# A minibinder against cardiotrophin 1

A phenylalanine near the start of a helix marked this site on cardiotrophin 1, a cytokine of the interleukin-6 family, here from Polypteridae. Beside it ran a proline-rich loop. All structures and binding effects below were predicted by computation, and none was measured.

Target sequence: MEVIQVTADQLASSRNQGYISKTYNLSQLLWKLSQDLLEEYEKNQGGPLWTPGYPPSPLYPAGVPQPQSAAWGNGLSDEKLLQHNFIACVSYSCYLQVVQQQQQELNPKATSLHTVLETVIQHMKTLMHNIETIMVSMNFTVPKIDQPMLPNSNSHSGSFQQKVLGYRICLGCNLWLERTVKDFALLASRYPSSF

Starting minibinder, 78 residues: MRSAEERERIAEEFREFFRRYNNRRGFDNYPDLEVLARAYEKMKEDDSGASLEDFIDQFEEDDLDEALELIREFLREQ

Here is the predicted structure of the unmutated complex.
Amino acid sequence: MEVIQVTADQLASSRNQGYISKTYNLSQLLWKLSQDLLEEYEKNQGGPLWTPGYPPSPLYPAGVPQPQSAAWGNGLSDEKLLQHNFIACVSYSCYLQVVQQQQQELNPKATSLHTVLETVIQHMKTLMHNIETIMVSMNFTVPKIDQPMLPNSNSHSGSFQQKVLGYRICLGCNLWLERTVKDFALLASRYPSSF
Amino acid sequence: MRSAEERERIAEEFREFFRRYNNRRGFDNYPDLEVLARAYEKMKEDDSGASLEDFIDQFEEDDLDEALELIREFLREQ
Repeated sequence: MEVIQVTADQLASSRNQGYISKTYNLSQLLWKLSQDLLEEYEKNQGGPLWTPGYPPSPLYPAGVPQPQSAAWGNGLSDEKLLQHNFIACVSYSCYLQVVQQQQQELNPKATSLHTVLETVIQHMKTLMHNIETIMVSMNFTVPKIDQPMLPNSNSHSGSFQQKVLGYRICLGCNLWLERTVKDFALLASRYPSSF
Repeated sequence: MRSAEERERIAEEFREFFRRYNNRRGFDNYPDLEVLARAYEKMKEDDSGASLEDFIDQFEEDDLDEALELIREFLREQ
């Protein structure tokens, strides 16, 4: 009995380390791609409004701390780290699909933008599934997220407001993914290779 | 195309918006207007000779129409 329990614990620990390492690597790639997305977005919106300068406030999902919040310095549990990253990942996956739909109408010929948007969305979905797999493997509660809602300012939704909304989403996504990379670096340190 | 008279009127509304923006702190509830004001500040930093008309002329027409509508709403609310 004790031998069986030790063997099962060793297999679970090795499996969790593998998922965490894979997810960390994906988060780094995705953070880099989100920078490419922000650059492609800025290039395609026309006029001087999207040049480097004083960016608008990023759009962050409700229900999680902002990526620069002092809450991250309080030594959050593995479960909270995973839950917060899952919520953010699901939210940005949904927000970026809205951006994609709007940019198809606003900038139908911006092929590089559409390519990087689709790539980021697909990797975000993979990241989401990886995080869920880790939470299930650790017997953590997977948060239930009803379709995250964007702010109700959509009642003003012409071309200018859509361009601003998409910018705030892309910026928020990039900043949140930096947080995700830090969180998975921390998780990797908590679940080091035992082989 | 906009007439010279229309462009002058638009420039005056933008000028009044920027004056009120500079007199306020925090636009947390006005991210669209914040983008507009910061883009103008950035253009002036990059080219101190740039005019307000130069800024306005760079907009795509639909973007300018909507930005102007937002400015007019802001100015009415005081």

The binder's fourth helix lay against that phenylalanine, target Phe160, while its second and third helices met the loop around target Leu49. Each variant was built on the current lead, initially the starting design. Residues belong to the binder unless marked as the target's.

## p.Arg38Tyr, p.Asp63Tyr, p.Ala67Ile and p.Glu73Lys

The binder bearing these substitutions was predicted to engage the target far less tightly than the current lead, and could not be docked reliably. In the fourth helix, Asp63 had hydrogen-bonded to target Ser159 and the Phe160 backbone and formed a salt bridge with target Lys163. Tyrosine lacks that charge, a plausible cause, though the other changes may have contributed.

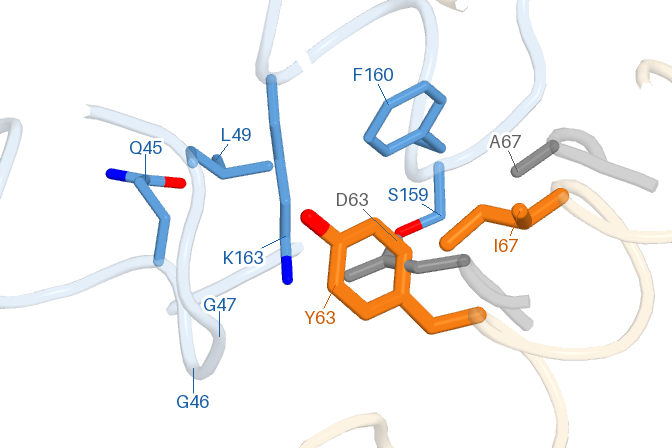
p.Asp63Tyr and p.Ala67Ile near target Ser159, Phe160 and Lys163, with old side chains gray, new ones orange and target residues blue. Only one of the repeated predictions is pictured each time, with dashes for its possible hydrogen bonds; the text goes by what most predictions agree on, which may be fewer bonds.

## p.Arg38Leu and p.Ala67Ile

With this pair, predicted binding stayed about level. In the second helix, Leu38 touched target Pro56, whereas arginine had rested on target Tyr54. Ile67 met target Phe160 as alanine had, so it was unlikely to explain the previous result alone.

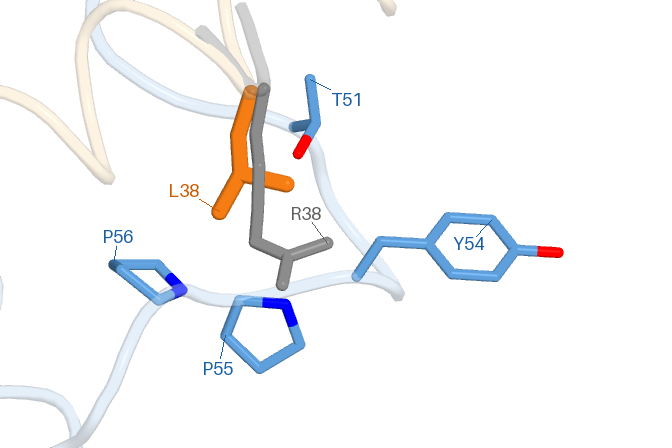
p.Arg38Leu beside target Tyr54, Pro55 and Pro56.

## p.Arg38Ala and p.Glu73Gln

Carrying these substitutions, the binder was expected to attach with about equal firmness. Even alanine reached target Tyr54, suggesting that arginine's length and charge added little. Position 73 had no lasting contact in either form.

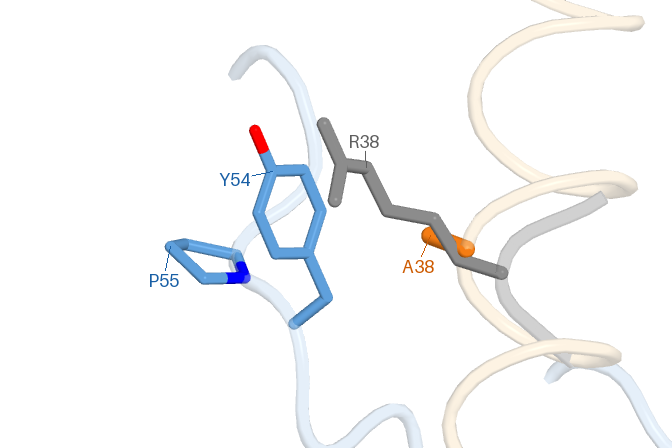
p.Arg38Ala beside target Tyr54 and Pro55.

## p.Glu34Asp, p.Leu36Pro, p.Arg38Met and p.Ala67Pro

This variant's modelled grip loosened sharply, leaving no dependable placement. Glu34 and Leu36 had only grazed the target loop, while Ala67 had sat against target Phe160. Proline cannot donate a backbone hydrogen bond, so placing it in both the second and fourth helices may have distorted the scaffold.

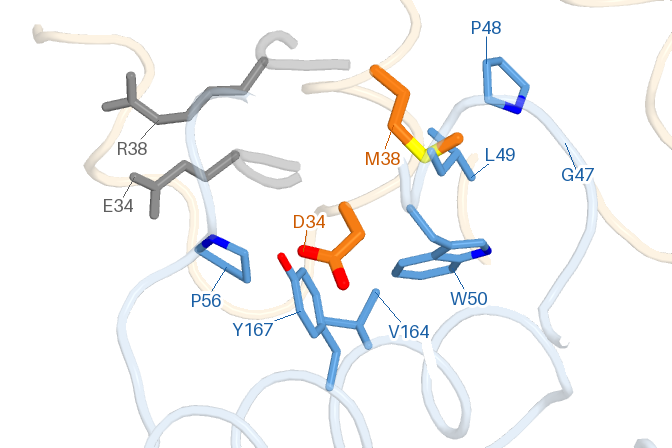
p.Arg38Met and p.Glu34Asp, overlaid on the earlier pose, near target Leu49, Trp50 and Pro56.

## p.Arg38Val and p.Lys42Ile

The binder bearing this pair was predicted to engage about as tightly as the current lead. Val38 stayed on target Tyr54. Lys42 had brushed the loop, whereas Ile42 settled against target Thr51 and Tyr54, but Glu45 lost its hydrogen bond to that tyrosine. Gain and loss may have cancelled.

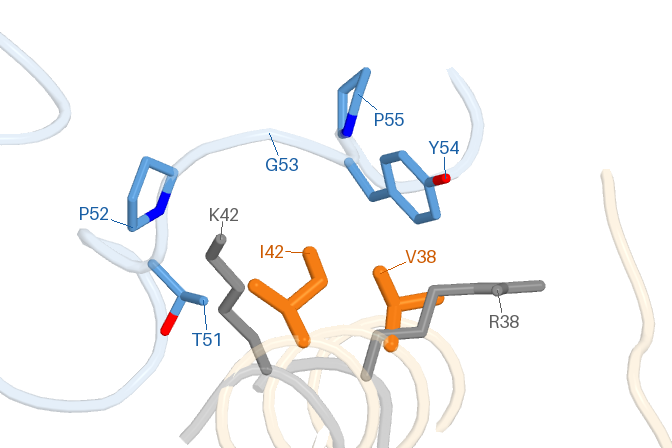
p.Lys42Ile and p.Arg38Val beside target Thr51, Pro52 and Tyr54.

## p.Glu34Gln, p.Val35Ile, p.Asp63Ile and p.Leu70Val

With these changes, predicted binding fell steeply and no credible complex emerged. Val35 had nestled among target Leu49, Pro56 and Val164, and Leu70 against target Phe160 and Gln161. Resizing them may have spoiled the fit, and Ile63 could not supply aspartate's polar bonds.

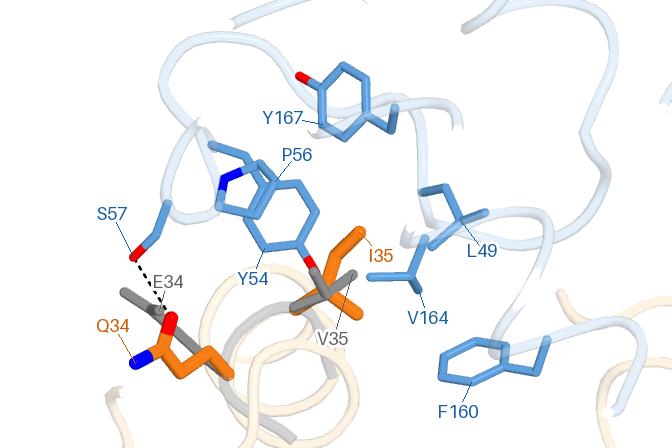
p.Val35Ile and p.Glu34Gln near target Leu49, Pro56 and Val164.

## p.Asn22Arg and p.Lys42Arg

Carrying both arginines, the binder was expected to hold about as firmly as before. Arg42 lay against target Thr51 and Tyr54 and hydrogen-bonded to the target Pro52 backbone, while Gln58 gained target Gly47. Position 22 made no persistent contact. The added contacts did not explain the level outcome.

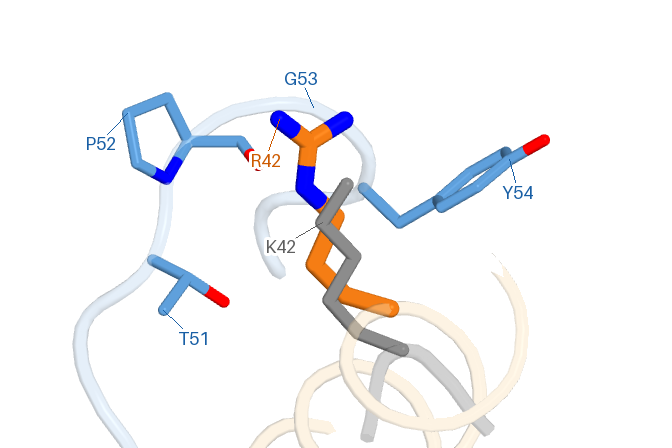
p.Lys42Arg beside target Thr51, Pro52 and Tyr54.

## p.Glu34Lys and p.Phe59Tyr

This variant's computed grip loosened. Phe59, in a binder loop, had covered target Leu49, but tyrosine moved to target Gly47 and Pro48, hydrogen-bonding to the latter's backbone. Lys34 made no steady contact. Ala39 shifted from target Leu49 to Pro48, Phe55 lost target Pro48, and Pro31 lost target Arg168. The new polar bond may have come at the expense of hydrophobic packing.

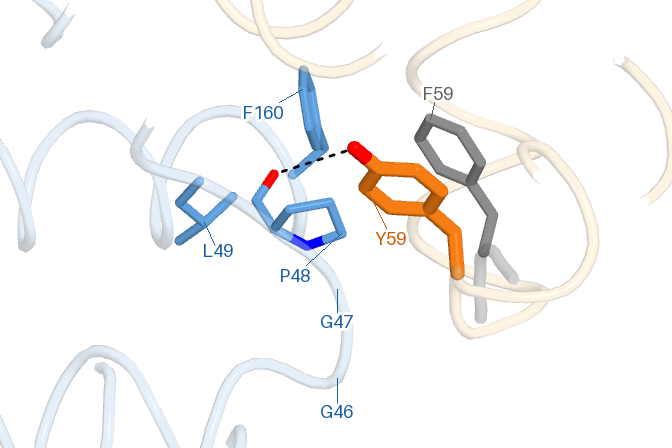
p.Phe59Tyr beside target Gly47, Pro48 and Leu49.

## p.Glu34Trp, p.Lys42Arg, p.Phe55Tyr and p.Phe74Tyr

The binder bearing these substitutions was predicted to engage more tightly and became the current lead, with all four carried forward. Where Glu34 had skimmed the loop, tryptophan lay on target Pro56 and hydrogen-bonded to the backbone of target Tyr54 and Pro55. Phe27 also reached target Pro56 and Ser57.

Arg42 rested on target Pro52, Tyr55 kept target Pro48 but left Leu49, and Tyr74 had no steady contact. Asp32 lost its hydrogen bond to target Gln161. Aromatic rings pair well with proline, making Trp34 a likely contributor, although no variant isolated it.

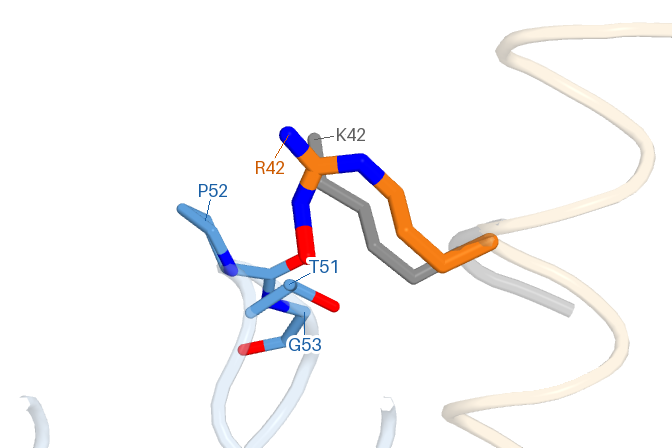
p.Lys42Arg beside target Thr51, Pro52 and Gly53.

## p.Asp63Lys and p.Leu70Asn

With this pair, predicted binding dropped heavily and the binder's position became uncertain. Lys63 replaced the salt-bridge partner of target Lys163 with a like charge, and Asn70 put a polar amide where leucine had met target Phe160. Either could account for the loss.

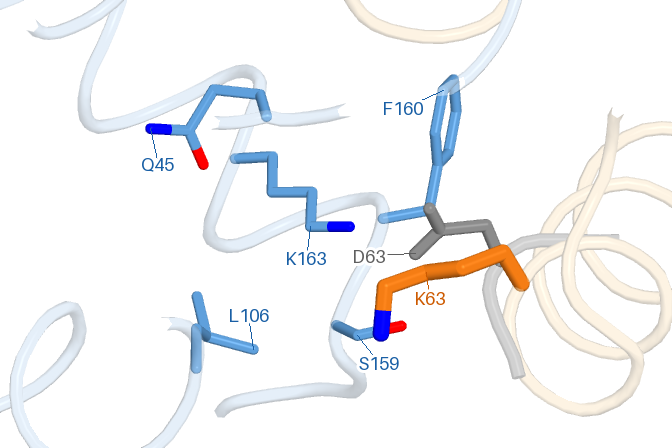
p.Asp63Lys, overlaid on the earlier pose, near target Ser159, Phe160 and Lys163.

## p.Arg42Thr and p.Glu60Tyr

Carrying these changes, the binder was expected to attach far less firmly, with no trustworthy pose. Arg42 had touched target Pro52, and Glu60, in a binder loop, had formed a salt bridge with target Lys163. Since position 42 had earlier accepted isoleucine, losing the acid seemed the likelier cause.

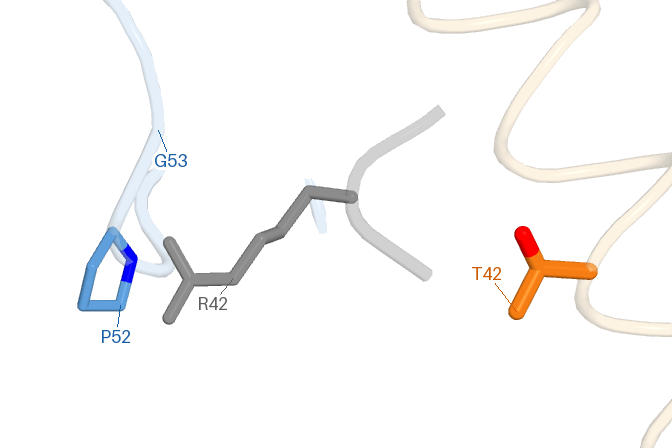
p.Arg42Thr, overlaid on the earlier pose, near target Pro52 and Gly53.

## p.Asp32Asn and p.Glu66Asp

This variant's modelled grip tightened, and it became the current lead, retaining both substitutions. Asn32 kept target Val164 and added Gln161. Asp66 preserved glutamate's hydrogen bonds to the backbone of target Ser159, Phe160 and Gln161, though not Gly158. A short carboxylate suits the free amides at the start of a helix.

Val35 gained target Phe160 and the Asp62 backbone bonded to target Ser159, while Asp63 lost its bond to the target Phe160 backbone. The pair may have seated the binder more snugly, but their effects could not be separated.

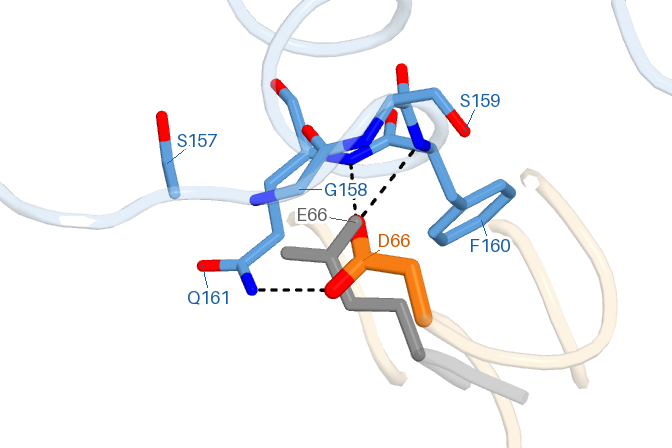
p.Glu66Asp beside target Gly158, Ser159, Phe160 and Gln161.

## p.Asp28Glu and p.Arg38Val

The binder bearing this pair was predicted to engage about as tightly as the current lead. Glu28, in a loop, gave up a marginal contact with target Ser57. Val38 again took arginine's place on target Tyr54, consistent with an undemanding position.

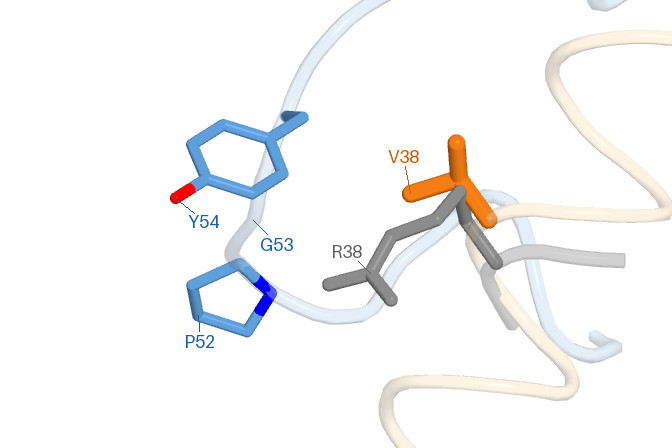
p.Arg38Val beside target Pro52, Gly53 and Tyr54.

## p.Leu36Ile, p.Gln58Ser, p.Asp63Pro and p.Ala67Val

With these substitutions, predicted binding declined sharply and no convincing pose remained. Leu36 and Ala67 had both touched target Phe160, and Gln58 had met target Pro48. Pro63 removed the carboxylate serving target Ser159 and Lys163, perhaps the costliest change, though it was not tested alone.

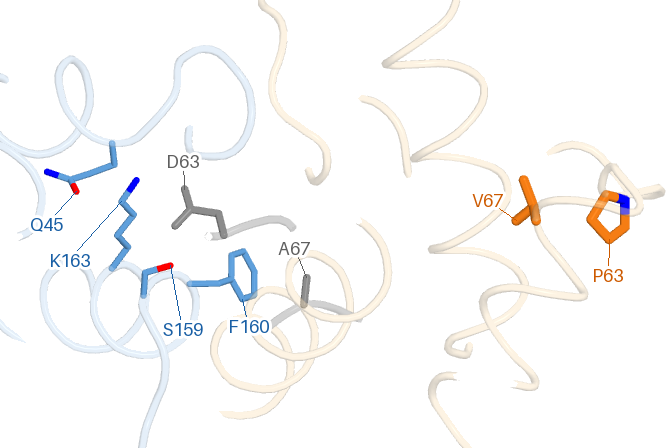
p.Asp63Pro and p.Ala67Val, overlaid on the earlier pose, near target Ser159, Phe160 and Lys163.

## p.Asn32Ile, p.Trp34Val, p.Phe59Gln and p.Ala67Trp

Carrying this set, the binder was expected to hold much less firmly and could not be placed with confidence. It lost the aromatic rings that had covered target Leu49 and the stretch from Tyr54 to Pro56. Trp67 may also have crowded target Phe160, and Ile32 put a nonpolar group where asparagine had met target Gln161.

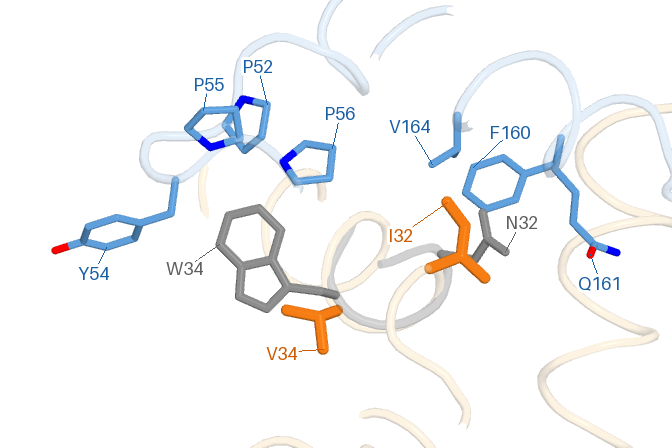
p.Trp34Val and p.Asn32Ile, overlaid on the earlier pose, near target Tyr54, Pro56, Gln161 and Val164.

## p.Asn32Tyr, p.Arg42Tyr, p.Asp63Trp and p.Asp66Tyr

This variant's computed grip loosened greatly, with no reliable arrangement on the target. Bulky rings replaced both aspartates that had bonded to the start of the target helix. Lost polar bonds and crowding were both plausible, and the tyrosines at 32 and 42 could not be cleared.

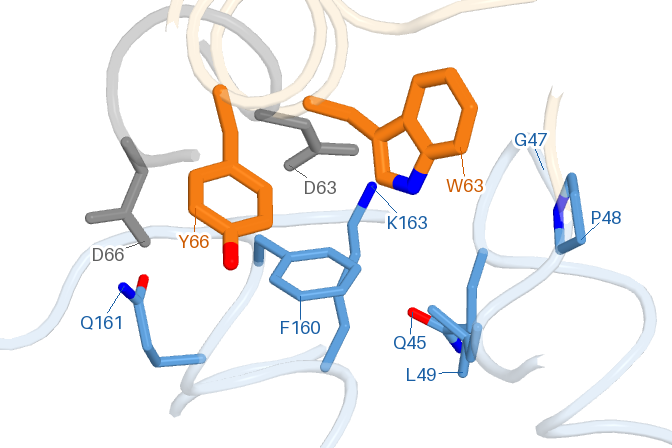
p.Asp63Trp and p.Asp66Tyr near target Phe160, Gln161 and Lys163.

## p.Ala39Gly and p.Asp46Glu

The binder bearing this pair was predicted to engage about as tightly as the current lead. Glycine lost alanine's contact with target Leu49, apparently a minor one, perhaps because Tyr55 and Phe59 also covered that residue. Position 46 made no lasting contact either way.

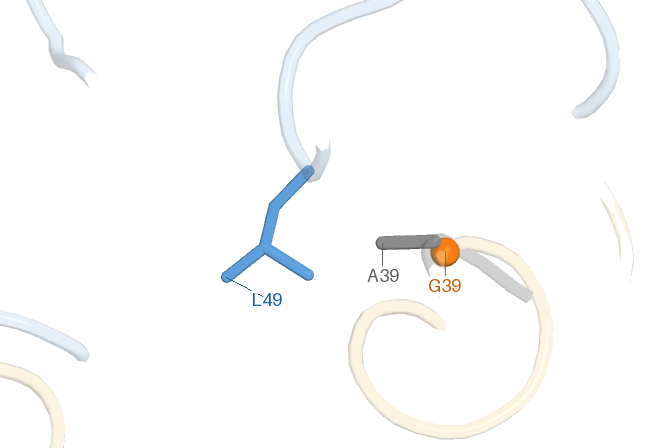
p.Ala39Gly beside target Leu49.

## The final design and the target's preferences

The best design carried p.Asp32Asn, p.Glu34Trp, p.Lys42Arg, p.Phe55Tyr, p.Glu66Asp and p.Phe74Tyr. It was predicted to bind far better than the start, with a confidently modelled interface.

Final sequence: MRSAEERERIAEEFREFFRRYNNRRGFDNYPNLWVLARAYERMKEDDSGASLEDYIDQFEEDDLDDALELIREYLREQ

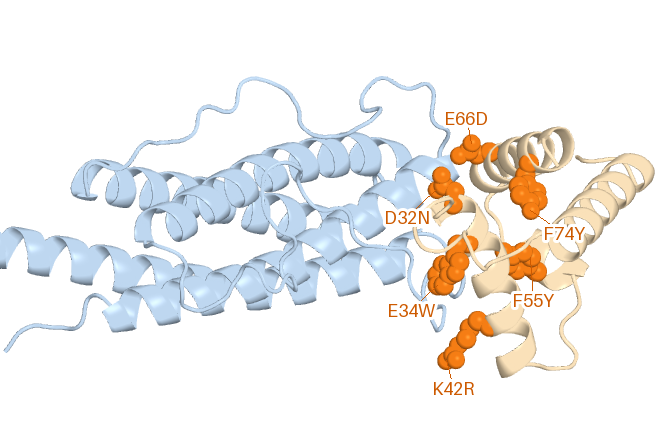
The final complex, with the target pale blue, the binder pale orange and side chains differing from the start as orange spheres.

At the target helix, the predictions favored acids: Glu60 and Asp63 for target Lys163, and Asp66 for the backbone of target Ser159 to Gln161. Nonpolar Val35, Leu36, Ala67 and Leu70 surrounded target Phe160, with Asn32 beside target Gln161 and Val164.

Along the target loop, they favored aromatic cover, with Trp34 and Phe27 at target Pro56, and Tyr55 and Phe59 at target Leu49. Position 38 tolerated alanine, valine or leucine, and position 42 accepted lysine, arginine or isoleucine.

The predictions argued against prolines within helices, polar replacements for Phe59 and, most consistently, removing the acids. Every variant that replaced Asp63 was predicted to bind far worse, although each carried other substitutions too.